# Shaping a minibinder against a DUF4440 protein

The target is a DUF4440 domain-containing protein from Pseudomonadota.

Target sequence: MNETDHLWDLERRFWLRGPEHFARALDPECVMVFPFGVLRGPAIAASLEGAPRWASVEMDERTLAQPTGELAVLAYRASGRRDGEAPYEAWCSSTYRRDGPGWRLVQHQQTPLQGTST

Starting binder: SLEMHRRIMGRVKYLAATDPSEAFRVLNSTVSRAERATDPEEKKSLEDIVVDAARYIGVNVLSPYYA

Co-folded model of the target and the binder:
């Protein structure tokens, strides 16, 4: 898997996997932005605890930029689905910093498409 | 302390239903307090509140987005 495919795989894992992925790939100083506010550091993993995960996610309209060898910015349209429900759709961005041979998420933002808040 | 925990959680639960943006502000204020706390017992107590408040907000405010 090339480095670009690896970054997109990491992004998919944040949608589909629980706290064990966050422990490995979430930067302690990470900032996430949602329509009602910001989550920082320790609040991010806790907010996901106990919540059901998405059964599937599609990531379309992908853009990847590497302003330096140490930073990657992903932008995309997400479509998340749970059994028997209409998909949740949002425009998303994520920023990763290089951490040794791997990457850690330092920023994520979701802009929901209208009509996807349920 | 237990009193502090009940007070902050009561505010978070009320605000999650009535003013979600303010619920986030209370959570973030509590995170900042925990980061600045120098007394280990106070810091641990604040960190426990952060976990509980964040979990509540995740389930009750953020669930449409990634839960």
């Amino acid at each position: 898997m090339n480095e670009t495919d690896h970054l997109w795989d990491l992004e998919r894992r944040f949608w589909l996997r629980g706290p064990e992925h966050f422990a490995r790939a979430l930067d302690p100083e990470c900032v996430m932005v949602f329509p009602f506010g910001v989550l920082r550091g320790p609040a991010i993993a806790a907010s996901l605890e106990g919540a059901p995960r998405w059964a599937s996610v599609e990531m379309d309209e992908r853009t990847l930029a590497q302003p330096t060898g140490e930073l990657a910015v992903l932008a995309y349209r997400a479509s998340g689905r749970r059994d028997g429900e209409a998909p949740y759709e949002a425009w998303c961005s994520s920023t990763y910093r290089r951490d040794g041979p791997g990457w850690r998420l330092v920023q994520h933002q979701q802009t929901p498409l209208q009509g996807t808040s349920t | 302390s237990l009193e502090m925990h009940r007070r902050i959680m009561g505010r978070v639960k009320y605000l999650a239903a009535t003013d979600p943006s303010e619920a986030f502000r209370v959570l973030n204020s509590t995170v900042s307090r925990a980061e600045r706390a120098t007394d280990p017992e106070e810091k641990k107590s604040l960190e426990d509140i952060v976990v509980d408040a964040a979990r509540y907000i995740g389930v009750n405010v953020l669930s449409p987005y990634y839960a």

Every structure and binding effect described here is a computed prediction, not a measurement.

## The binder's helices and adjoining loop

What does N28→F + P64→L do, placing hydrophobic side chains in helix 2 and the C-terminal loop?

Result: The mutant scores far below the start, which remains the working design. Binder N28 hydrogen-bonds to the backbone of target V38, while binder P64 only grazes target W54 and Y88. Phenylalanine cannot make that side-chain bond, but the mutant has no reliable bound model, and neither mutation can be blamed alone.

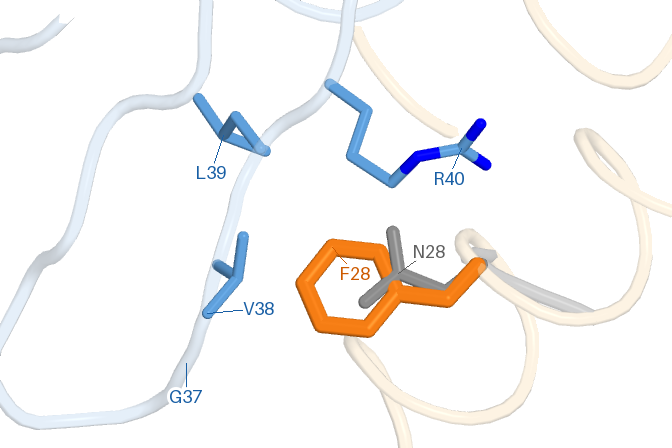
N28→F is laid onto the earlier pose, with the old side chain gray, the new one orange, and target G37, V38, L39 and R40 blue. In every panel, a dashed line is a polar contact in that particular model; a bond that most other predictions lack is treated as absent in the text.

How does G58→H fare in helix 3?

Result: It is predicted to bind more weakly. Glycine hardly reaches target S47, whereas histidine hydrogen-bonds to both its side chain and backbone and rests against target A51. These added contacts do not explain the decline.

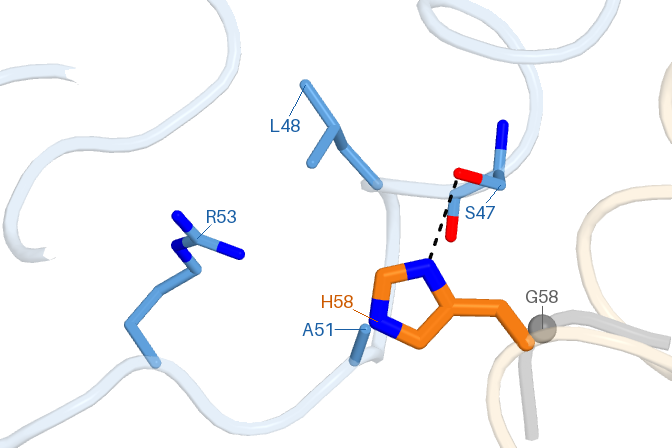
G58→H is shown with target S47, L48, A51 and R53.

What happens when Y66→F removes a hydroxyl from the loop?

Result: The score is about level, and Y66 stays. Tyrosine lies against target F34 and L48 and hydrogen-bonds to S47. Phenylalanine keeps F34 but trades the others for target W54 and a backbone hydrogen bond to R82, while binder V50 meets target A43. The gains and losses may cancel.

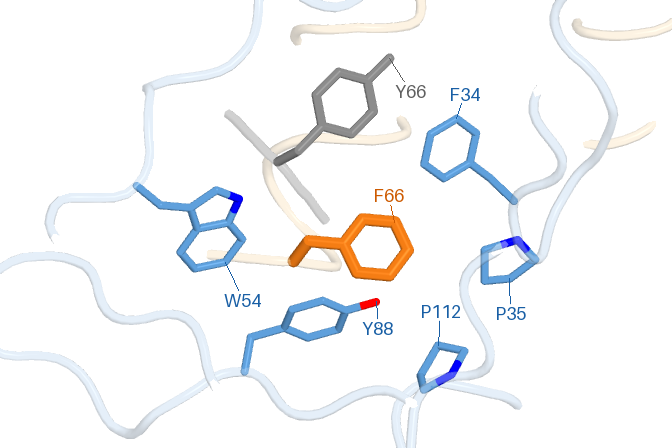
Y66→F is shown with the old binder laid onto the new pose, near target F34, W54 and Y88.

And F24→S + A54→N, with a polar residue in each of two helices?

Result: The pair comes out far behind in the prediction. Binder F24 covers target F36 through L39, and binder A54 fits against the target helix at A43, A46 and S47. The mutant cannot be placed with confidence. Lost hydrophobic cover at 24 or crowding at 54 could each contribute.

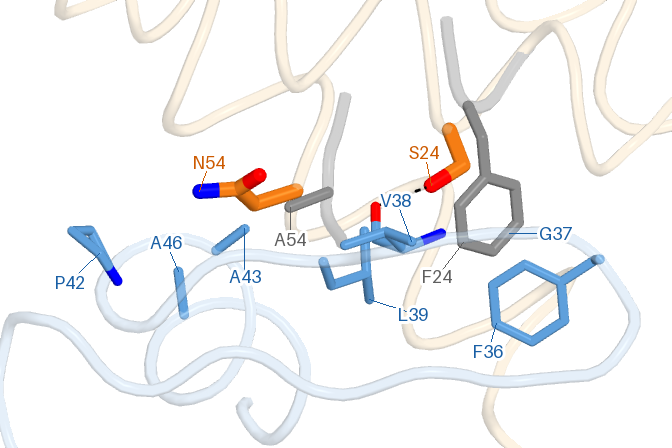
F24→S + A54→N is shown with target F36 through L39, A43 and A46.

What does a tyrosine do in helix 3, as G58→Y?

Result: This mutation is predicted to be harmful. No dependable pose shows what replaces glycine's faint contact with target S47. Since histidine also scores lower, the site probably suits bulky rings poorly.

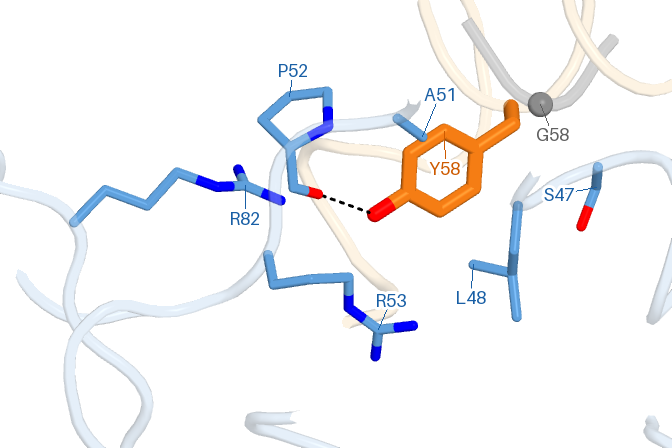
G58→Y is shown near target S47, L48, A51 and R53.

## Binder position 24 and the C-terminal tail

What follows from F24→L + A67→F, which removes a ring from helix 2 and adds one at the chain's end?

Result: The mutant scores above the start and becomes the working design. Binder L24 keeps target F36 and G37 but gives up V38 and L39. Where alanine only skimmed the surface, binder F67 enters a largely hydrophobic pocket of target F14, W15, M32, L105 and H108, and its backbone hydrogen-bonds to target R53. Binder V50 and R55 also gain contact with target A43 and A46, respectively. This comparison alone cannot divide the credit.

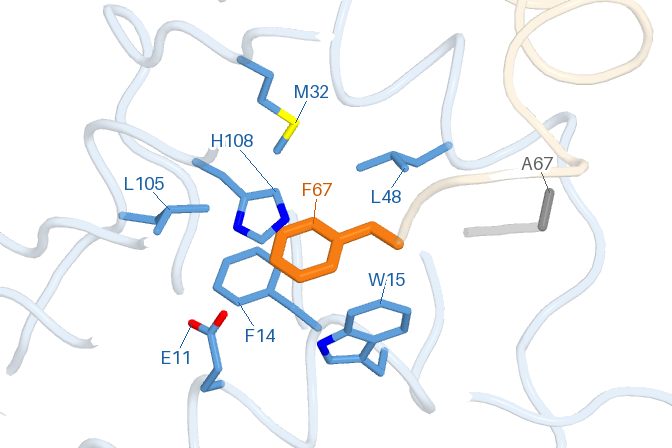
A67→F is shown with the old binder laid onto the new pose, among target F14, W15, M32, L105 and H108.

What if F67→A restores the alanine while L24 stays?

Result: The reversal is predicted to be harmless, though the working design keeps F67. Alanine retains only target W15, and binder Y66 picks up target L48. This mutant differs from the start only by F24→L, so the leucine appears sufficient for the preceding gain, although its contacts do not show why.

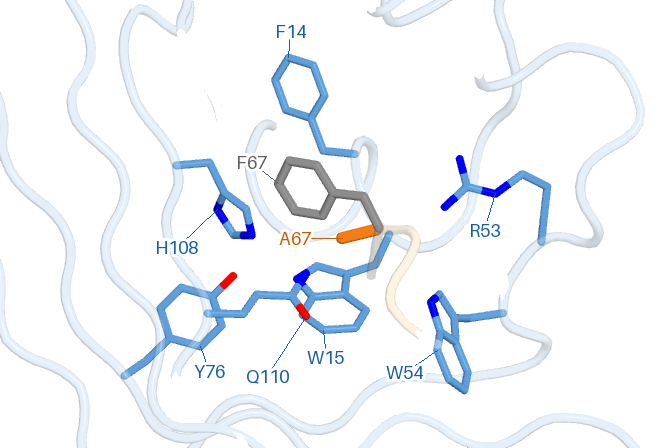
F67→A is shown with target F14, W15, R53 and H108.

Does S63→A, trimming a hydroxyl from the loop, change anything?

Result: The prediction hardly moves, and S63 is retained. Contact shifts from target A51 to P52, and binder Y66 gains contacts with target I44, S47 and L48. The hydrogen bond to target R82 comes from the binder's backbone and survives, which may explain the tolerance.

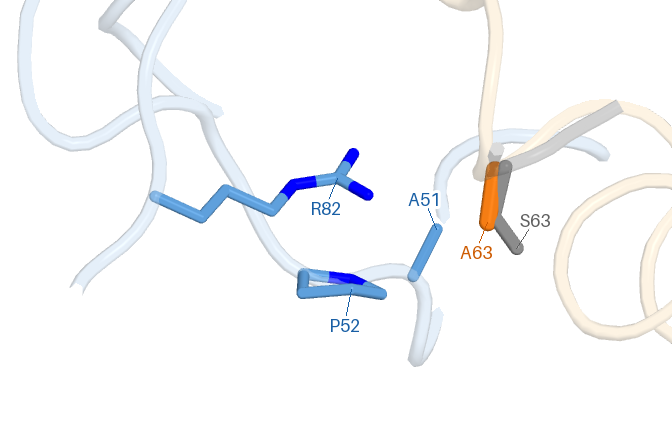
S63→A is shown beside target A51, P52 and R82.

How does Y66→K fare, exchanging a ring for a flexible, charged chain?

Result: The mutant is predicted to bind more tightly, and K66 joins the working design. Tyrosine in this background touches target F34 and Q110. Lysine instead lies along target S47 and L48, with a backbone hydrogen bond to W54, while binder R55 loses target A46. No salt bridge appears, so the benefit may come from how the tail settles rather than from charge.

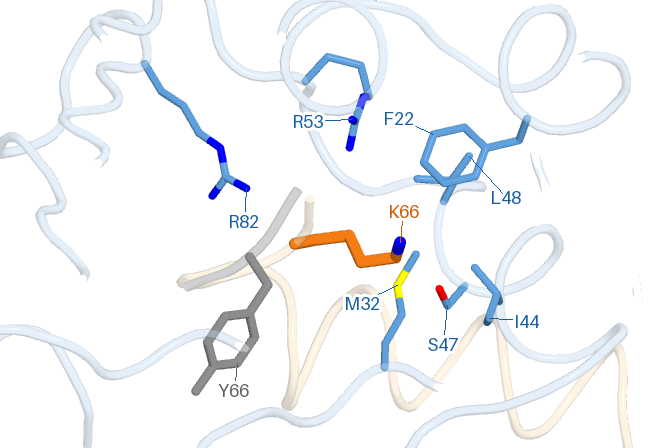
Y66→K is shown with target I44, S47, L48 and R53.

With lysine next door, what does F67→A do?

Result: It scores far below the working design. Alanine keeps target W15, H108 and the backbone bond to R53, but loses E11, F14, M32 and L105. Binder K66 also leaves target S47, although binder L24 gains target L39. A mutation tolerated beside Y66 is thus costly beside K66. Perhaps the tail needs one large hydrophobic anchor, which tyrosine previously could supply.

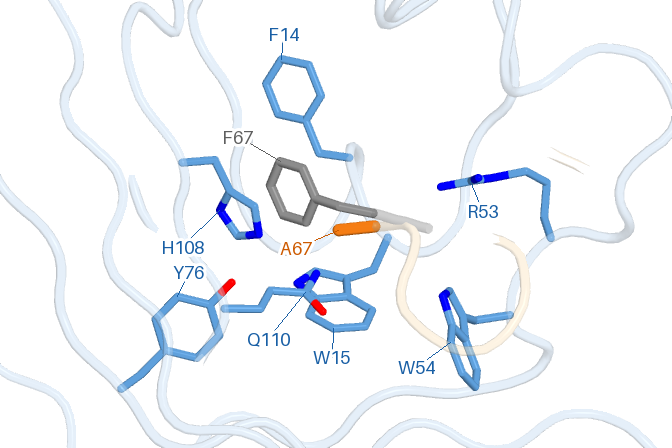
F67→A is shown among target F14, W15, R53 and H108.

What about K66→L, which removes the charge?

Result: The two score about alike, so K66 stays. Leucine preserves the contacts with target S47, L48 and W54 and adds F34 and A51. Meanwhile binder R55 loses its packing against target E49, and binder F67 loses target E11. A positive charge at 66 seems dispensable.

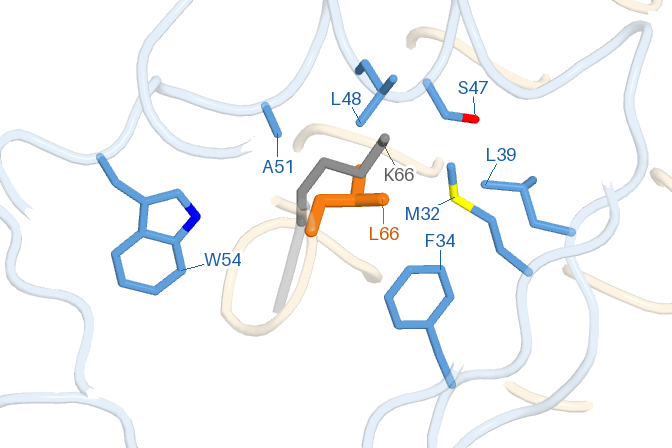
K66→L is shown with target F34, S47, L48, A51 and W54.

## Side chains along the binder's helices

What comes of shortening a helix 2 side chain with L27→V?

Result: The mutant is inferior by the score. Leucine rests on target A43, whereas valine only brushes A43 and L39, and binder L62 shifts from target L39 to F36. Shorter reach is a plausible cause, as is valine's weaker preference for helices.

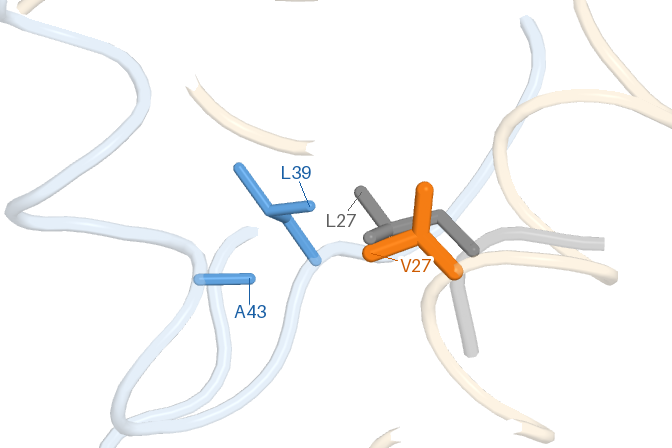
L27→V is shown next to target L39 and A43.

How does helix 3 respond to R55→L?

Result: Predicted binding weakens. Arginine lies against target E49 and forms a salt bridge with it. Leucine makes only glancing contact with target A46, S47, E49 and G50, so it apparently surrenders a charge pair for little packing in return.

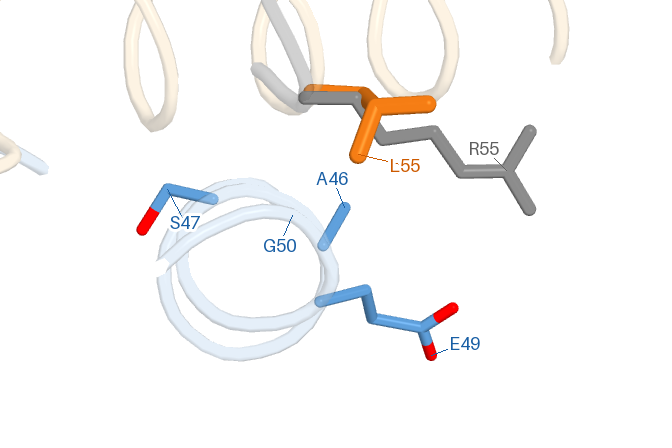
R55→L is shown with target A46, S47, E49 and G50.

And L24→T, a smaller, more polar residue in helix 2?

Result: It comes out behind in the prediction. Threonine keeps target G37 but loses F36. Binder P20 also loses target F36, and binder V50 loses target A43, though binder L62 now reaches F36. Position 24 seems to need enough hydrophobic surface to cover that ring, without benefiting from phenylalanine's extra bulk.

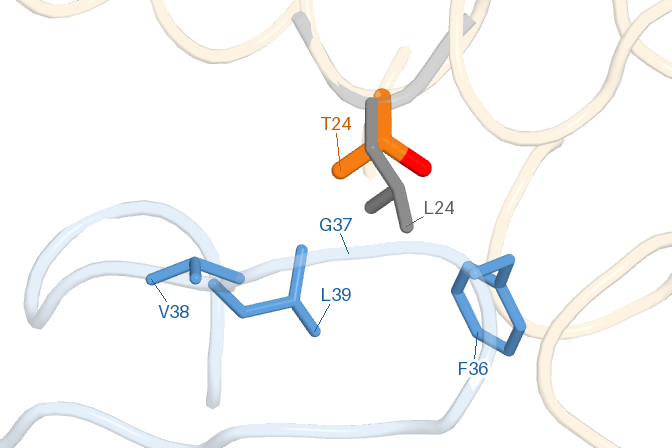
L24→T is shown against target F36, G37, V38 and L39.

What comes of lengthening a helix 2 side chain with V31→L?

Result: The mutant comes out far ahead in the prediction and becomes the working design. Valine scarcely meets target R40 and A43, while leucine sits against R40 and P42. Its extra reach plausibly fills a gap beside the salt bridge from binder E35 to target R40.

Distant contacts shift too. The backbone bond to target R53 passes from binder F67 to K66, and F67 gains target F34. Binder V50 and Y65 lose target A43 and P112, respectively. The effect may therefore be more than local.

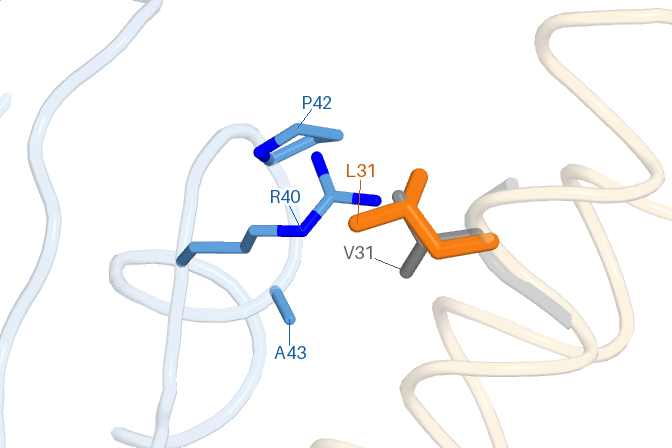
V31→L is shown with target R40, P42 and A43.

## The pocket around target W15

What does F67→M do, putting a flexible hydrophobic chain in place of the ring?

Result: The score is essentially unchanged, and F67 stays. Methionine holds target F14, W15, M32 and H108 and makes a backbone bond to R53, but loses E11, F34 and L105. Binder K66 exchanges target S47 for F34 and L39. The pocket appears to accept a sizeable hydrophobic group whether or not it is aromatic.

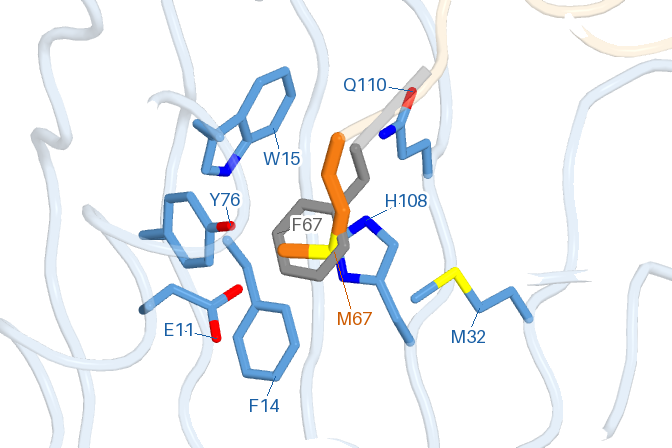
F67→M is shown among target F14, W15, M32 and H108.

## The whole interface

The best design in this ranked series carries F24→L + V31→L + Y66→K + A67→F. It scores far above the start, and its interface is modelled with confidence.

Final binder: SLEMHRRIMGRVKYLAATDPSEALRVLNSTLSRAERATDPEEKKSLEDIVVDAARYIGVNVLSPYKF

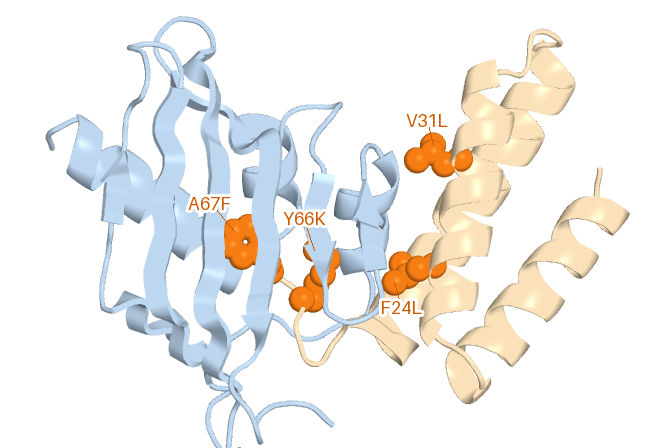
The final complex is shown with the target pale blue, the binder pale orange, and side chains that differ from the start as orange spheres.

So what does this target want from a binder? Along helix 2, the predictions favor leucines: at 24 against target F36 and G37, at 27 against target A43, and at 31 against target R40 and P42. Polar contacts accompany them. Binder S21 and N28 hydrogen-bond to the target backbone, and binder S32 and E35 engage target R40, though none of these is tested alone.

In helix 3, the predictions favor arginine at 55, paired with target E49, and glycine over a ring at 58. Binder A54 sits close against the target helix, and binder L62 covers target F34 and L39.

In the tail, binder Y65 lies against target F34, P35, F36 and Y88, and the backbone bonds to target R53, W54 and R82. Lysine or leucine serves at 66, and phenylalanine or methionine at 67 occupies the target's W15 pocket.

The predictions argue against shorter, β-branched residues at 24, 27 and 31, bulky rings at 58, leucine at 55, and alanine at 67 beside K66. They also disfavor the pairs N28→F + P64→L and F24→S + A54→N.